# Antibody Fv edits against a DUF3168 domain-containing protein from Bacillaceae

Target sequence: MTKLYDAQQAVFRCLKADNELRNSVTGVYDYVPDSTEFPYIVLGRVYSTPAPKTKTSEGETIEVTLDVWSTYKGKKETSDIVNLIKSALLSEEFEIDEADVIDQEIKSIEILEEDNELFHGTVVFEIILDME

Starting Fv, with heavy (HC) and light (LC) chains each numbered sequentially: VH: DVQLQESGPSLVKPSQTLSLTCSVTGDLSSIGFLSWIRKFPGNRLEYMGYVSIYGGTFYNPSLKSRISITRDTSKNQYYLDLNSVTTEDTATYYCANFALDYWGQGTLVTVSA VL: DIVLTQSPATLSVTPGNSVSLSCRASQSIEEDVHWYQQKSHESPRLLIKYSDELESGIPSRFRGRGRGTRFRLSINSVETEDFGMYFCQQDLELLPTFGGGTKLEIK

Backbone model:
């Protein structure tokens, strides 16, 4: 049984509860409401692959992508928020029901300007699980 | 720690503009977005709007034609202007951070002829 | 707008007894409800965030619960310092809204 949704929800709660993020973004979303304002964080791509270094063949590597969207002209607001996401995720000891967390890490960070002066930050976070 | 303090006139006449200042002292890194909230007689609370760290604003639709929230980062001050007030704007006005876990002490503004 | 309805409007209690305050939302707000205490001549004070997370420095006699549209704040063994107004607040949507409050007073 995959823990994909469990891992996504753990990351979601971690970011929603973070005091600095709560004061620096309009929201953290799984699905972005029509009426929201920039800047915000949304859970993007979430996927799972087998984890070859687990105790069993049932292990999982789960990647969760966090997307930051901002209209501040320049990369500073997006960069500040990405750093807050990194700090929140790295300070959290994640617990996933019926699994052991073997490792957790930031895989990559990217900031780029999209068309129309929209800035997009991407944080890819990885959790490696051993199933019980 | 951070401290928020509202200031401005305690009495404003109908049809005038209510103007308040929120002064921020202490650890400014913990403030983030700055919000204004008011509490009417009878204990009803109303969120008025915010200004973001970088100057973006959001206003309660019920106030959007009358309200302006601005900031002066060189003075660590935030401003509320509410135009065309009536006696129904009599309330205690607060500034707070966006998460609403740090509040100023509040200032009572009475709108009366 | 999301409407929060608090009940009762006033609750009289003898210190030492326990109470429970209700907050009902006009639509699901998941767990995005926060509870505040406001004593006379003071600013609101955050007690509980996200329905059940006790804020640092708040006594453990305060407890929140609920999800969806129905939420409760419980106070075990009310102390004299607990009398005052209690508000629930939601921020599921960008515009936060508040309940009308429950006044907790000495019986």
């Amino acid at each position: 049984m995959t823990k994909l949704y469990d891992a996504q929800q753990a990351v979601f709660r971690c970011l929603k509860a973070d005091n600095e993020l709560r004061n620096s973004v309009t929201g953290v979303y799984d699905y972005v409401p029509d009426s929201t304002e920039f800047p915000y964080i949304v859970l993007g791509r979430v996927y799972s692959t087998p984890a070859p270094k687990t105790k069993t063949s049932e292990g999982e590597t789960i990647e969760v992508t966090l997307d930051v969207w901002s209209t501040y002209k320049g990369k500073k607001e997006t960069s500040d928020i990405v750093n807050l996401i990194k700090s929140a995720l790295l300070s959290e000891e994640f617990e996933i029901d019926e699994a052991d967390v073997i490792d957790q890490e930031i895989k990559s960070i990217e900031i780029l300007e999209e068309d129309n002066e929209l800035f997009h930050g991407t944080v890819v976070f990885e959790i490696i699980l051993d199933m019980e | 720690d951070v401290q928020l303090q509202e200031s401005g006139p305690s009495l404003v006449k109908p049809s005038q503009t209510l103007s308040l200042t929120c002064s921020v002292t202490g650890d400014l890194s913990s403030i983030g977005f700055l919000s204004w909230i008011r509490k009417f007689p009878g204990n009803r609370l109303e969120y008025m709007g915010y200004v973001s760290i970088y100057g973006g604003t959001f206003y309660n639709p019920s106030l959007k034609s009358r309200i302006s929230i601005t900031r002066d980062t060189s003075k660590n001050q935030y401003y509320l202007d509410l135009n065309s007030v009536t006696t129904e704007d009599t309330a205690t006005y607060y500034c707070a951070n966006f998460a609403l876990d740090y509040w100023g002490q509040g200032t009572l503004v009475t709108v009366s002829a | 707008d999301i409407v929060l309805t608090q009940s009762p409007a006033t609750l009289s209690v003898t210190p030492g007894n326990s109470v429970s305050l209700s907050c009902r939302a006009s639509q699901s707000i998941e767990e995005d409800v926060h509870w505040y205490q406001q004593k006379s001549h003071e600013s609101p004070r955050l007690l509980i965030k996200y329905s059940d997370e006790l804020e640092s420095g708040i006594p453990s006699r305060f407890r929140g619960r609920g999800r969806g549209t129905r939420f409760r704040l419980s106070i075990n063994s009310v102390e004299t310092e607990d009398f005052g107004m209690y508000f629930c607040q939601q921020d599921l949507e960008l515009l936060p809204t508040f309940g009308g409050g429950t006044k907790l007073e000495i019986k």

All structures and binding outcomes here were computed, not measured.

Step 1. HC Tyr50Lys replaced a CDR-H2 ring that grazed target Thr26 and Glu37. With this edit, the target was predicted to be engaged less well than by the parent, the best design so far. The lysine only brushed Thr26, and HC Phe33 lost its packing on target Thr26 and Pro39. The tyrosine may have supported that neighbouring ring, and it was retained.

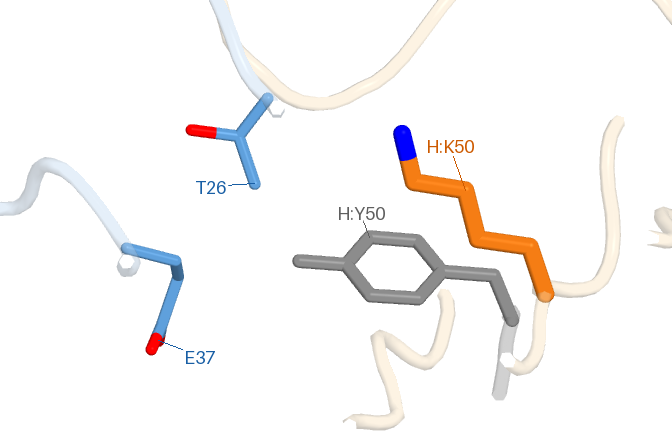
HC Tyr50Lys near target Thr26 and Glu37, with the old side chain gray, the new one orange and target residues blue. Only one of the repeated predictions is pictured each time, with dashes for its possible hydrogen bonds; the text counts only contacts that most of the models share.

Step 2. HC Tyr54Lys removed a CDR-H2 tyrosine that packed against target Tyr72, Lys76 and Glu77 and hydrogen-bonded to Asp80. The computed outcome, relative to the parent, was a large loss, and the edit was dropped. The complex could not be modelled reliably. Despite the acids nearby, a flexible positive chain apparently could not replace a flat ring bearing a hydroxyl.

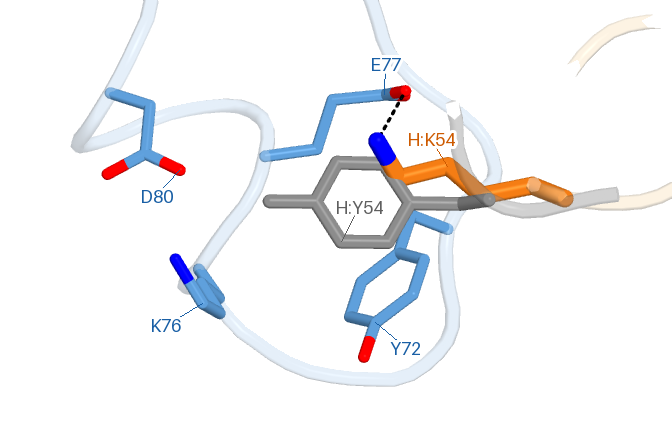
HC Tyr54Lys with target Tyr72, Lys76, Glu77 and Asp80.

Step 3. LC Pro96Phe changed a CDR-L3 residue with no persistent target contact. The complex was predicted to form more readily, and this design became the parent. The phenylalanine made no lasting contact either, although HC Phe58 now packed on target Glu37 and a few contacts elsewhere lapsed. Any benefit was probably indirect, perhaps through packing between the two chains.

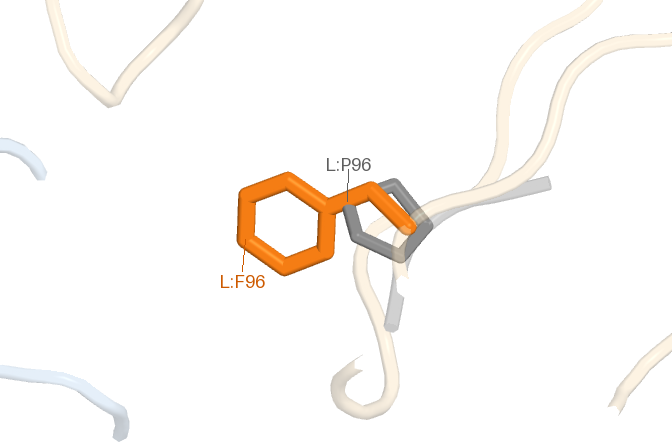
LC Pro96Phe, with no target residue close enough to draw.

Step 4. HC Ser30Thr, Tyr54Ser and Phe58Met were combined. Ser30 had grazed target Asn23, Tyr54 had held the Tyr72 and Asp80 patch, and Phe58 had rested on Glu37. This binder was predicted to bind far more weakly than the parent and was discarded. Thr30 still grazed Asn23, while Ser54 and Met58 had no stable contacts. Given step 2, removing Tyr54 was the likeliest cause, though it was not isolated here.

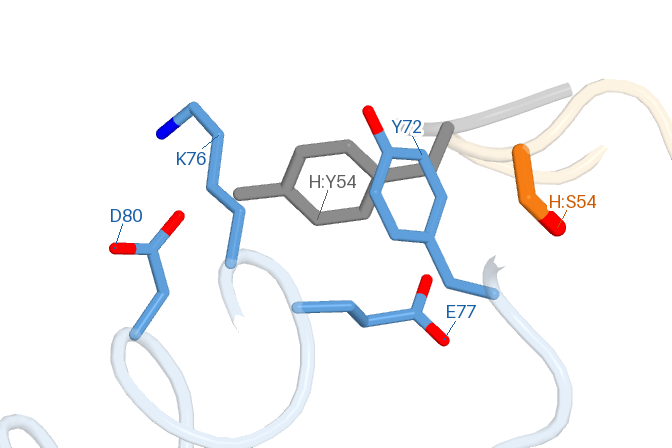
HC Tyr54Ser with target Tyr72, Lys76, Glu77 and Asp80.

Step 5. LC Tyr50Asp replaced a CDR-L2 ring that hydrogen-bonded to the target's Lys16 backbone and both bonded to and packed against Arg22. The modelled hold on the target loosened, so the parent stayed. The aspartate formed a salt bridge with Arg22 but lost the other contacts. An exposed charge pair probably could not repay the loss of the ring's broad surface.

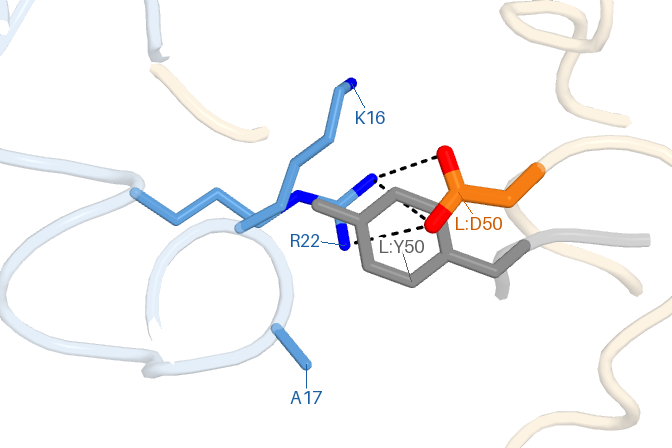
LC Tyr50Asp with target Lys16, Ala17 and Arg22.

Step 6. HC Ser30Gly removed a CDR-H1 side chain that lay at the edge of target Asn23. Predicted binding was roughly maintained, and the edit was not adopted. Glycine was equally peripheral, and a backbone hydrogen bond to Asn23 shifted from HC Phe33 to HC Gly32. The serine side chain seemed to contribute little.

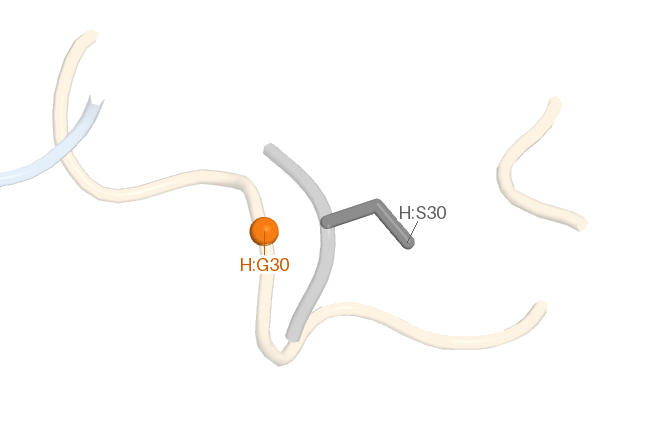
HC Ser30Gly, with no target residue within drawing range.

Step 7. HC Ile31Tyr, HC Tyr50Gln and LC Tyr50Arg came together. HC Ile31 had brushed target Asn23, HC Tyr50 had skimmed Thr26, Glu37 and Phe38, and LC Tyr50 had bonded to Lys16 and Arg22. The target was predicted to be engaged far less well, and the set was dropped. No dependable binding geometry emerged. Arginine beside a positively charged helix may have been repelled, but both tyrosines had already proved sensitive individually, so the blame could not be assigned.

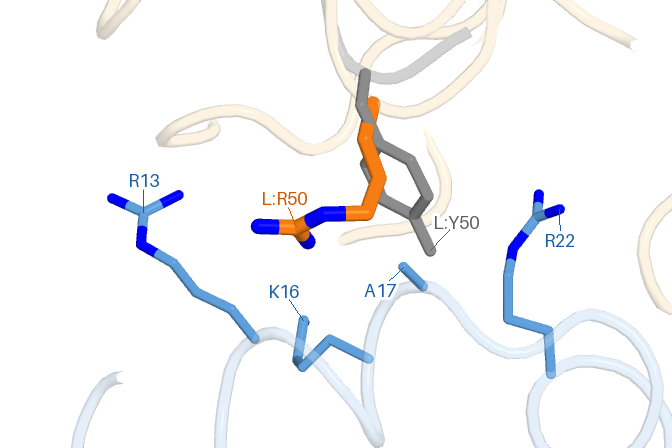
LC Tyr50Arg with target Arg13, Lys16, Ala17 and Arg22.

Step 8. HC Phe98Leu was combined with LC Glu31Arg and LC Glu53Ile. Phe98, in CDR-H3, had packed on target Asn23 and Thr26 and bonded to Asn23 through its backbone; neither glutamate had a steady contact in the parent. The computed outcome was a gain, and all three edits were carried forward. Leu98 kept the Asn23 contacts, Arg31 made none that lasted, and Ile53 packed on target Arg13 and Ala17. HC Ala99 and Asp101 added hydrogen bonds to target Arg22 and Asn23, respectively. Isoleucine plausibly suited the helix's nonpolar carbons, but no edit was tested alone.

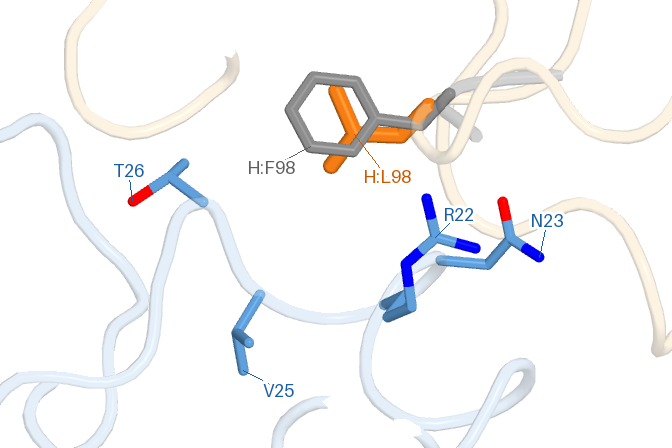
HC Phe98Leu with target Arg22, Asn23, Val25 and Thr26.

Step 9. HC Phe58Tyr added a hydroxyl to the CDR-H2 ring lying against target Glu37. The complex was expected to form about as readily as before, and the parent was kept. The tyrosine only grazed Glu37, and its hydroxyl apparently found no useful partner.

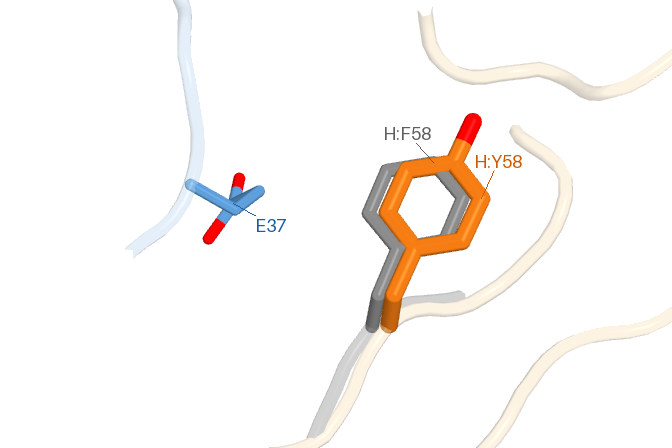
HC Phe58Tyr beside target Glu37.

Step 10. HC Leu98Arg replaced a residue that packed on target Asn23 and bonded to it through the backbone. This binder was predicted to bind more strongly and became the parent. Arginine kept only the backbone bond, while HC Phe33 regained its own backbone bond to Asn23 and its packing on target Val25 and Thr26. With no new salt bridge, the gain may have come from a better seating of Phe33, or from a polar side chain suiting this spot.

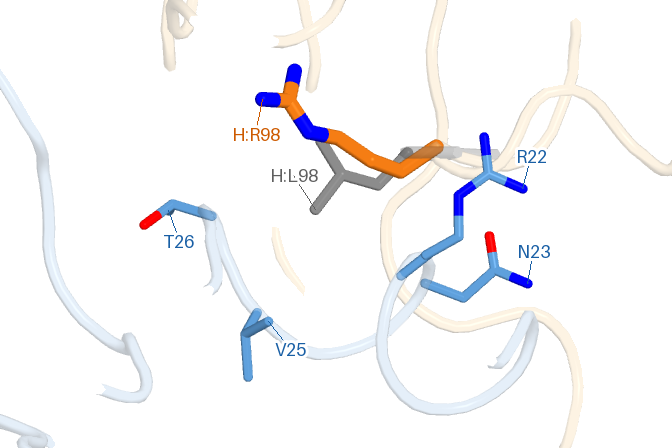
HC Leu98Arg with target Arg22, Asn23, Val25 and Thr26.

Step 11. HC Ser30Asn, HC Asp101Glu and LC Leu94Trp were made together. Ser30 had grazed target Asn23, Asp101 had bonded to and packed on Asn19, and Leu94, in CDR-L3, had packed on Thr26, Thr36 and Glu37. The predicted hold loosened, and the edits were discarded. Asn30 and Glu101 each added a hydrogen bond to Asn23, but Trp94 lost the leucine's contacts. Tryptophan may have been too bulky for these target loops, although its effect was not separated.

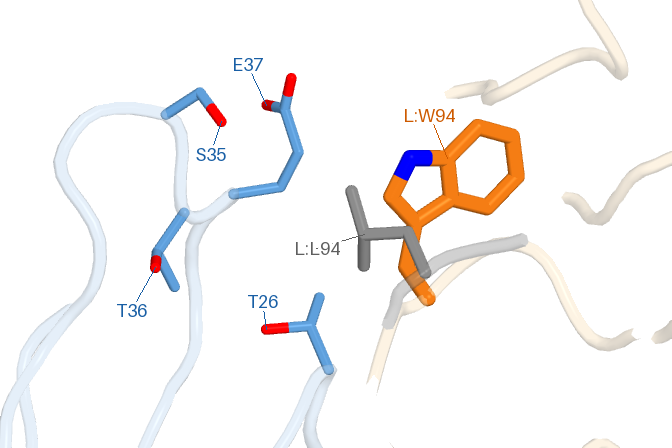
LC Leu94Trp with target Thr26, Ser35, Thr36 and Glu37.

Step 12. HC Gly32Asn accompanied LC Val33Leu and LC Leu92Lys. Gly32 and Leu92 had marginal contacts with target Asn23 and Tyr29, respectively, and Val33 had no steady one. Modelled binding was about maintained, so the parent stood. Asn32 hydrogen-bonded to target Ser24, while neither new LC residue engaged the target. HC Phe33 lost its backbone bond to Asn23 and HC Ile53 left Ser24, so gains and losses may have cancelled.

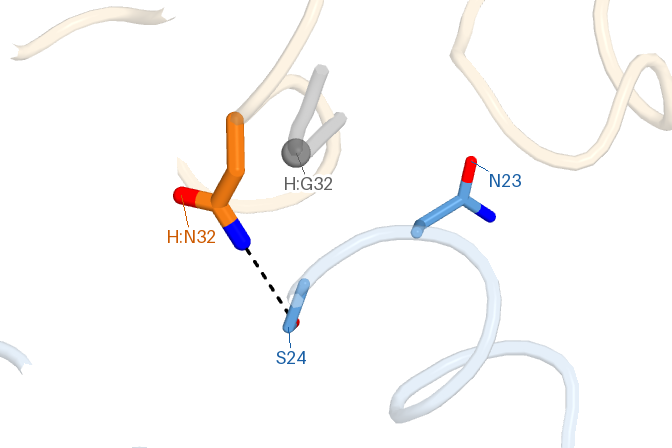
HC Gly32Asn with target Asn23 and Ser24.

Step 13. HC Ile53Trp, LC Tyr50Gly and LC Asp91Asn were combined. HC Ile53 had packed on target Ser24, LC Tyr50 by now lay on Arg13 and Lys16, and Asp91 had grazed Arg22. The target was predicted to be engaged less well, and the set was dropped. Trp53 made no stable contact, Gly50 offered only a backbone bond to Arg13, and Asn91 remained marginal. Lost packing at two sites was a plausible cause.

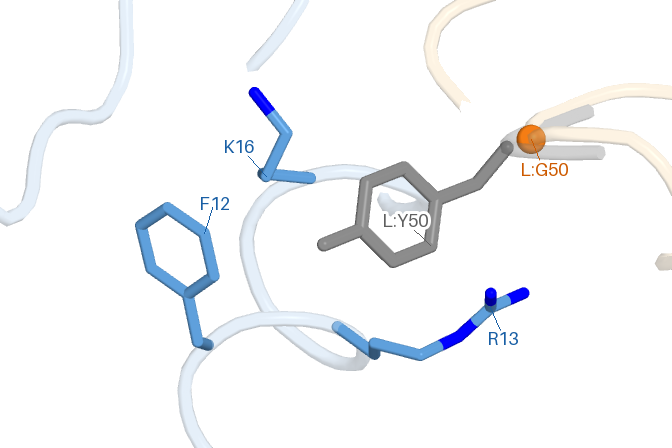
LC Tyr50Gly with target Phe12, Arg13 and Lys16.

Step 14. HC Ile31Val shortened a CDR-H1 residue on the fringe of target Asn23. The computed outcome was essentially a wash, and the parent remained. Valine touched Asn23 just as lightly, suggesting that the extra carbon had contributed little.

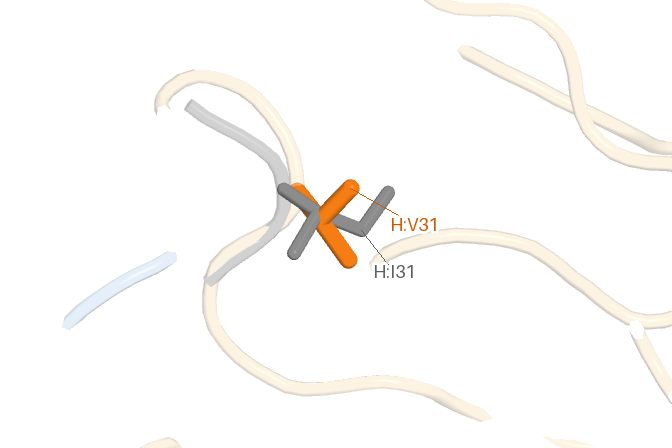
HC Ile31Val, with no target residue near enough to show.

Step 15. HC Gly32Asn was combined with LC Tyr50Gly and LC Asp52Glu. Gly32 had brushed target Asn23, Tyr50 had packed on Arg13 and Lys16, and Asp52 had formed a salt bridge with Arg13. The complex was predicted to form less readily, and the edits were not kept. Asn32 again bonded to Ser24, but Gly50 and Glu52 had no lasting contacts, and LC Ile53 slipped off Arg13. Since Gly32Asn had been tolerated in step 12, the CDR-L2 pair was the likelier cause.

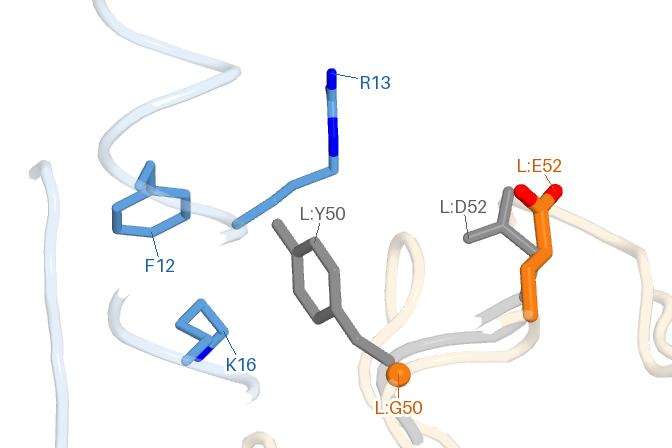
LC Tyr50Gly and Asp52Glu with target Phe12, Arg13 and Lys16.

Step 16. HC Arg98Asn changed a residue whose backbone bonded to target Asn23. This binder was predicted to bind about as strongly as the parent, which was retained. Asparagine preserved the bond, as had every residue tried here, suggesting that arginine's charge was unnecessary.

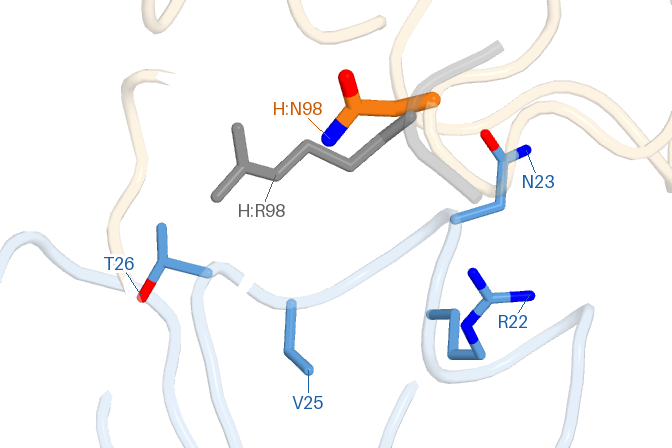
HC Arg98Asn with target Arg22, Asn23, Val25 and Thr26.

The best design came from step 10 and differed from the start by HC Phe98Arg and LC Glu31Arg, Glu53Ile and Pro96Phe. It was predicted to bind far better than the starting Fv, with a confidently modelled interface.

Final sequence: VH: DVQLQESGPSLVKPSQTLSLTCSVTGDLSSIGFLSWIRKFPGNRLEYMGYVSIYGGTFYNPSLKSRISITRDTSKNQYYLDLNSVTTEDTATYYCANRALDYWGQGTLVTVSA VL: DIVLTQSPATLSVTPGNSVSLSCRASQSIERDVHWYQQKSHESPRLLIKYSDILESGIPSRFRGRGRGTRFRLSINSVETEDFGMYFCQQDLELLFTFGGGTKLEIK

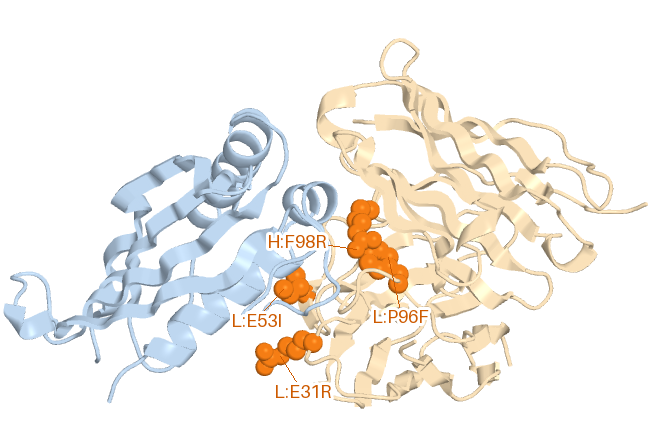
The final complex, with the target pale blue, the binder pale orange and side chains that differ from the start as orange spheres.

The predictions favored a binder centred on target Asn23, with hydrogen bonds from HC Asn97 and the backbones of HC Phe33, Arg98 and Ala99. Phe33 also covered target residues 23 to 26 and Pro39. At HC 98, polar arginine and asparagine served about equally. HC 54 called for tyrosine against target Tyr72, Glu77 and Asp80, and tyrosine was also preferred at position 50 of both chains.

Along the target's Arg13 to Arg22 helical stretch, the favored design paired packing from LC Tyr50 and Ile53 with salt bridges from LC Asp32 to Lys16 and LC Asp52 to Arg13, while HC Asp101 and LC Glu55 bonded to Asn19. It kept medium-sized aliphatic residues at HC 53 and LC 94, and phenylalanine at LC 96, away from direct contact. The predictions argued against trading these tyrosines for charged or small residues and, less directly, against tryptophan at HC 53 or LC 94. Extra hydrogen bonds brought no evident benefit when existing packing was lost.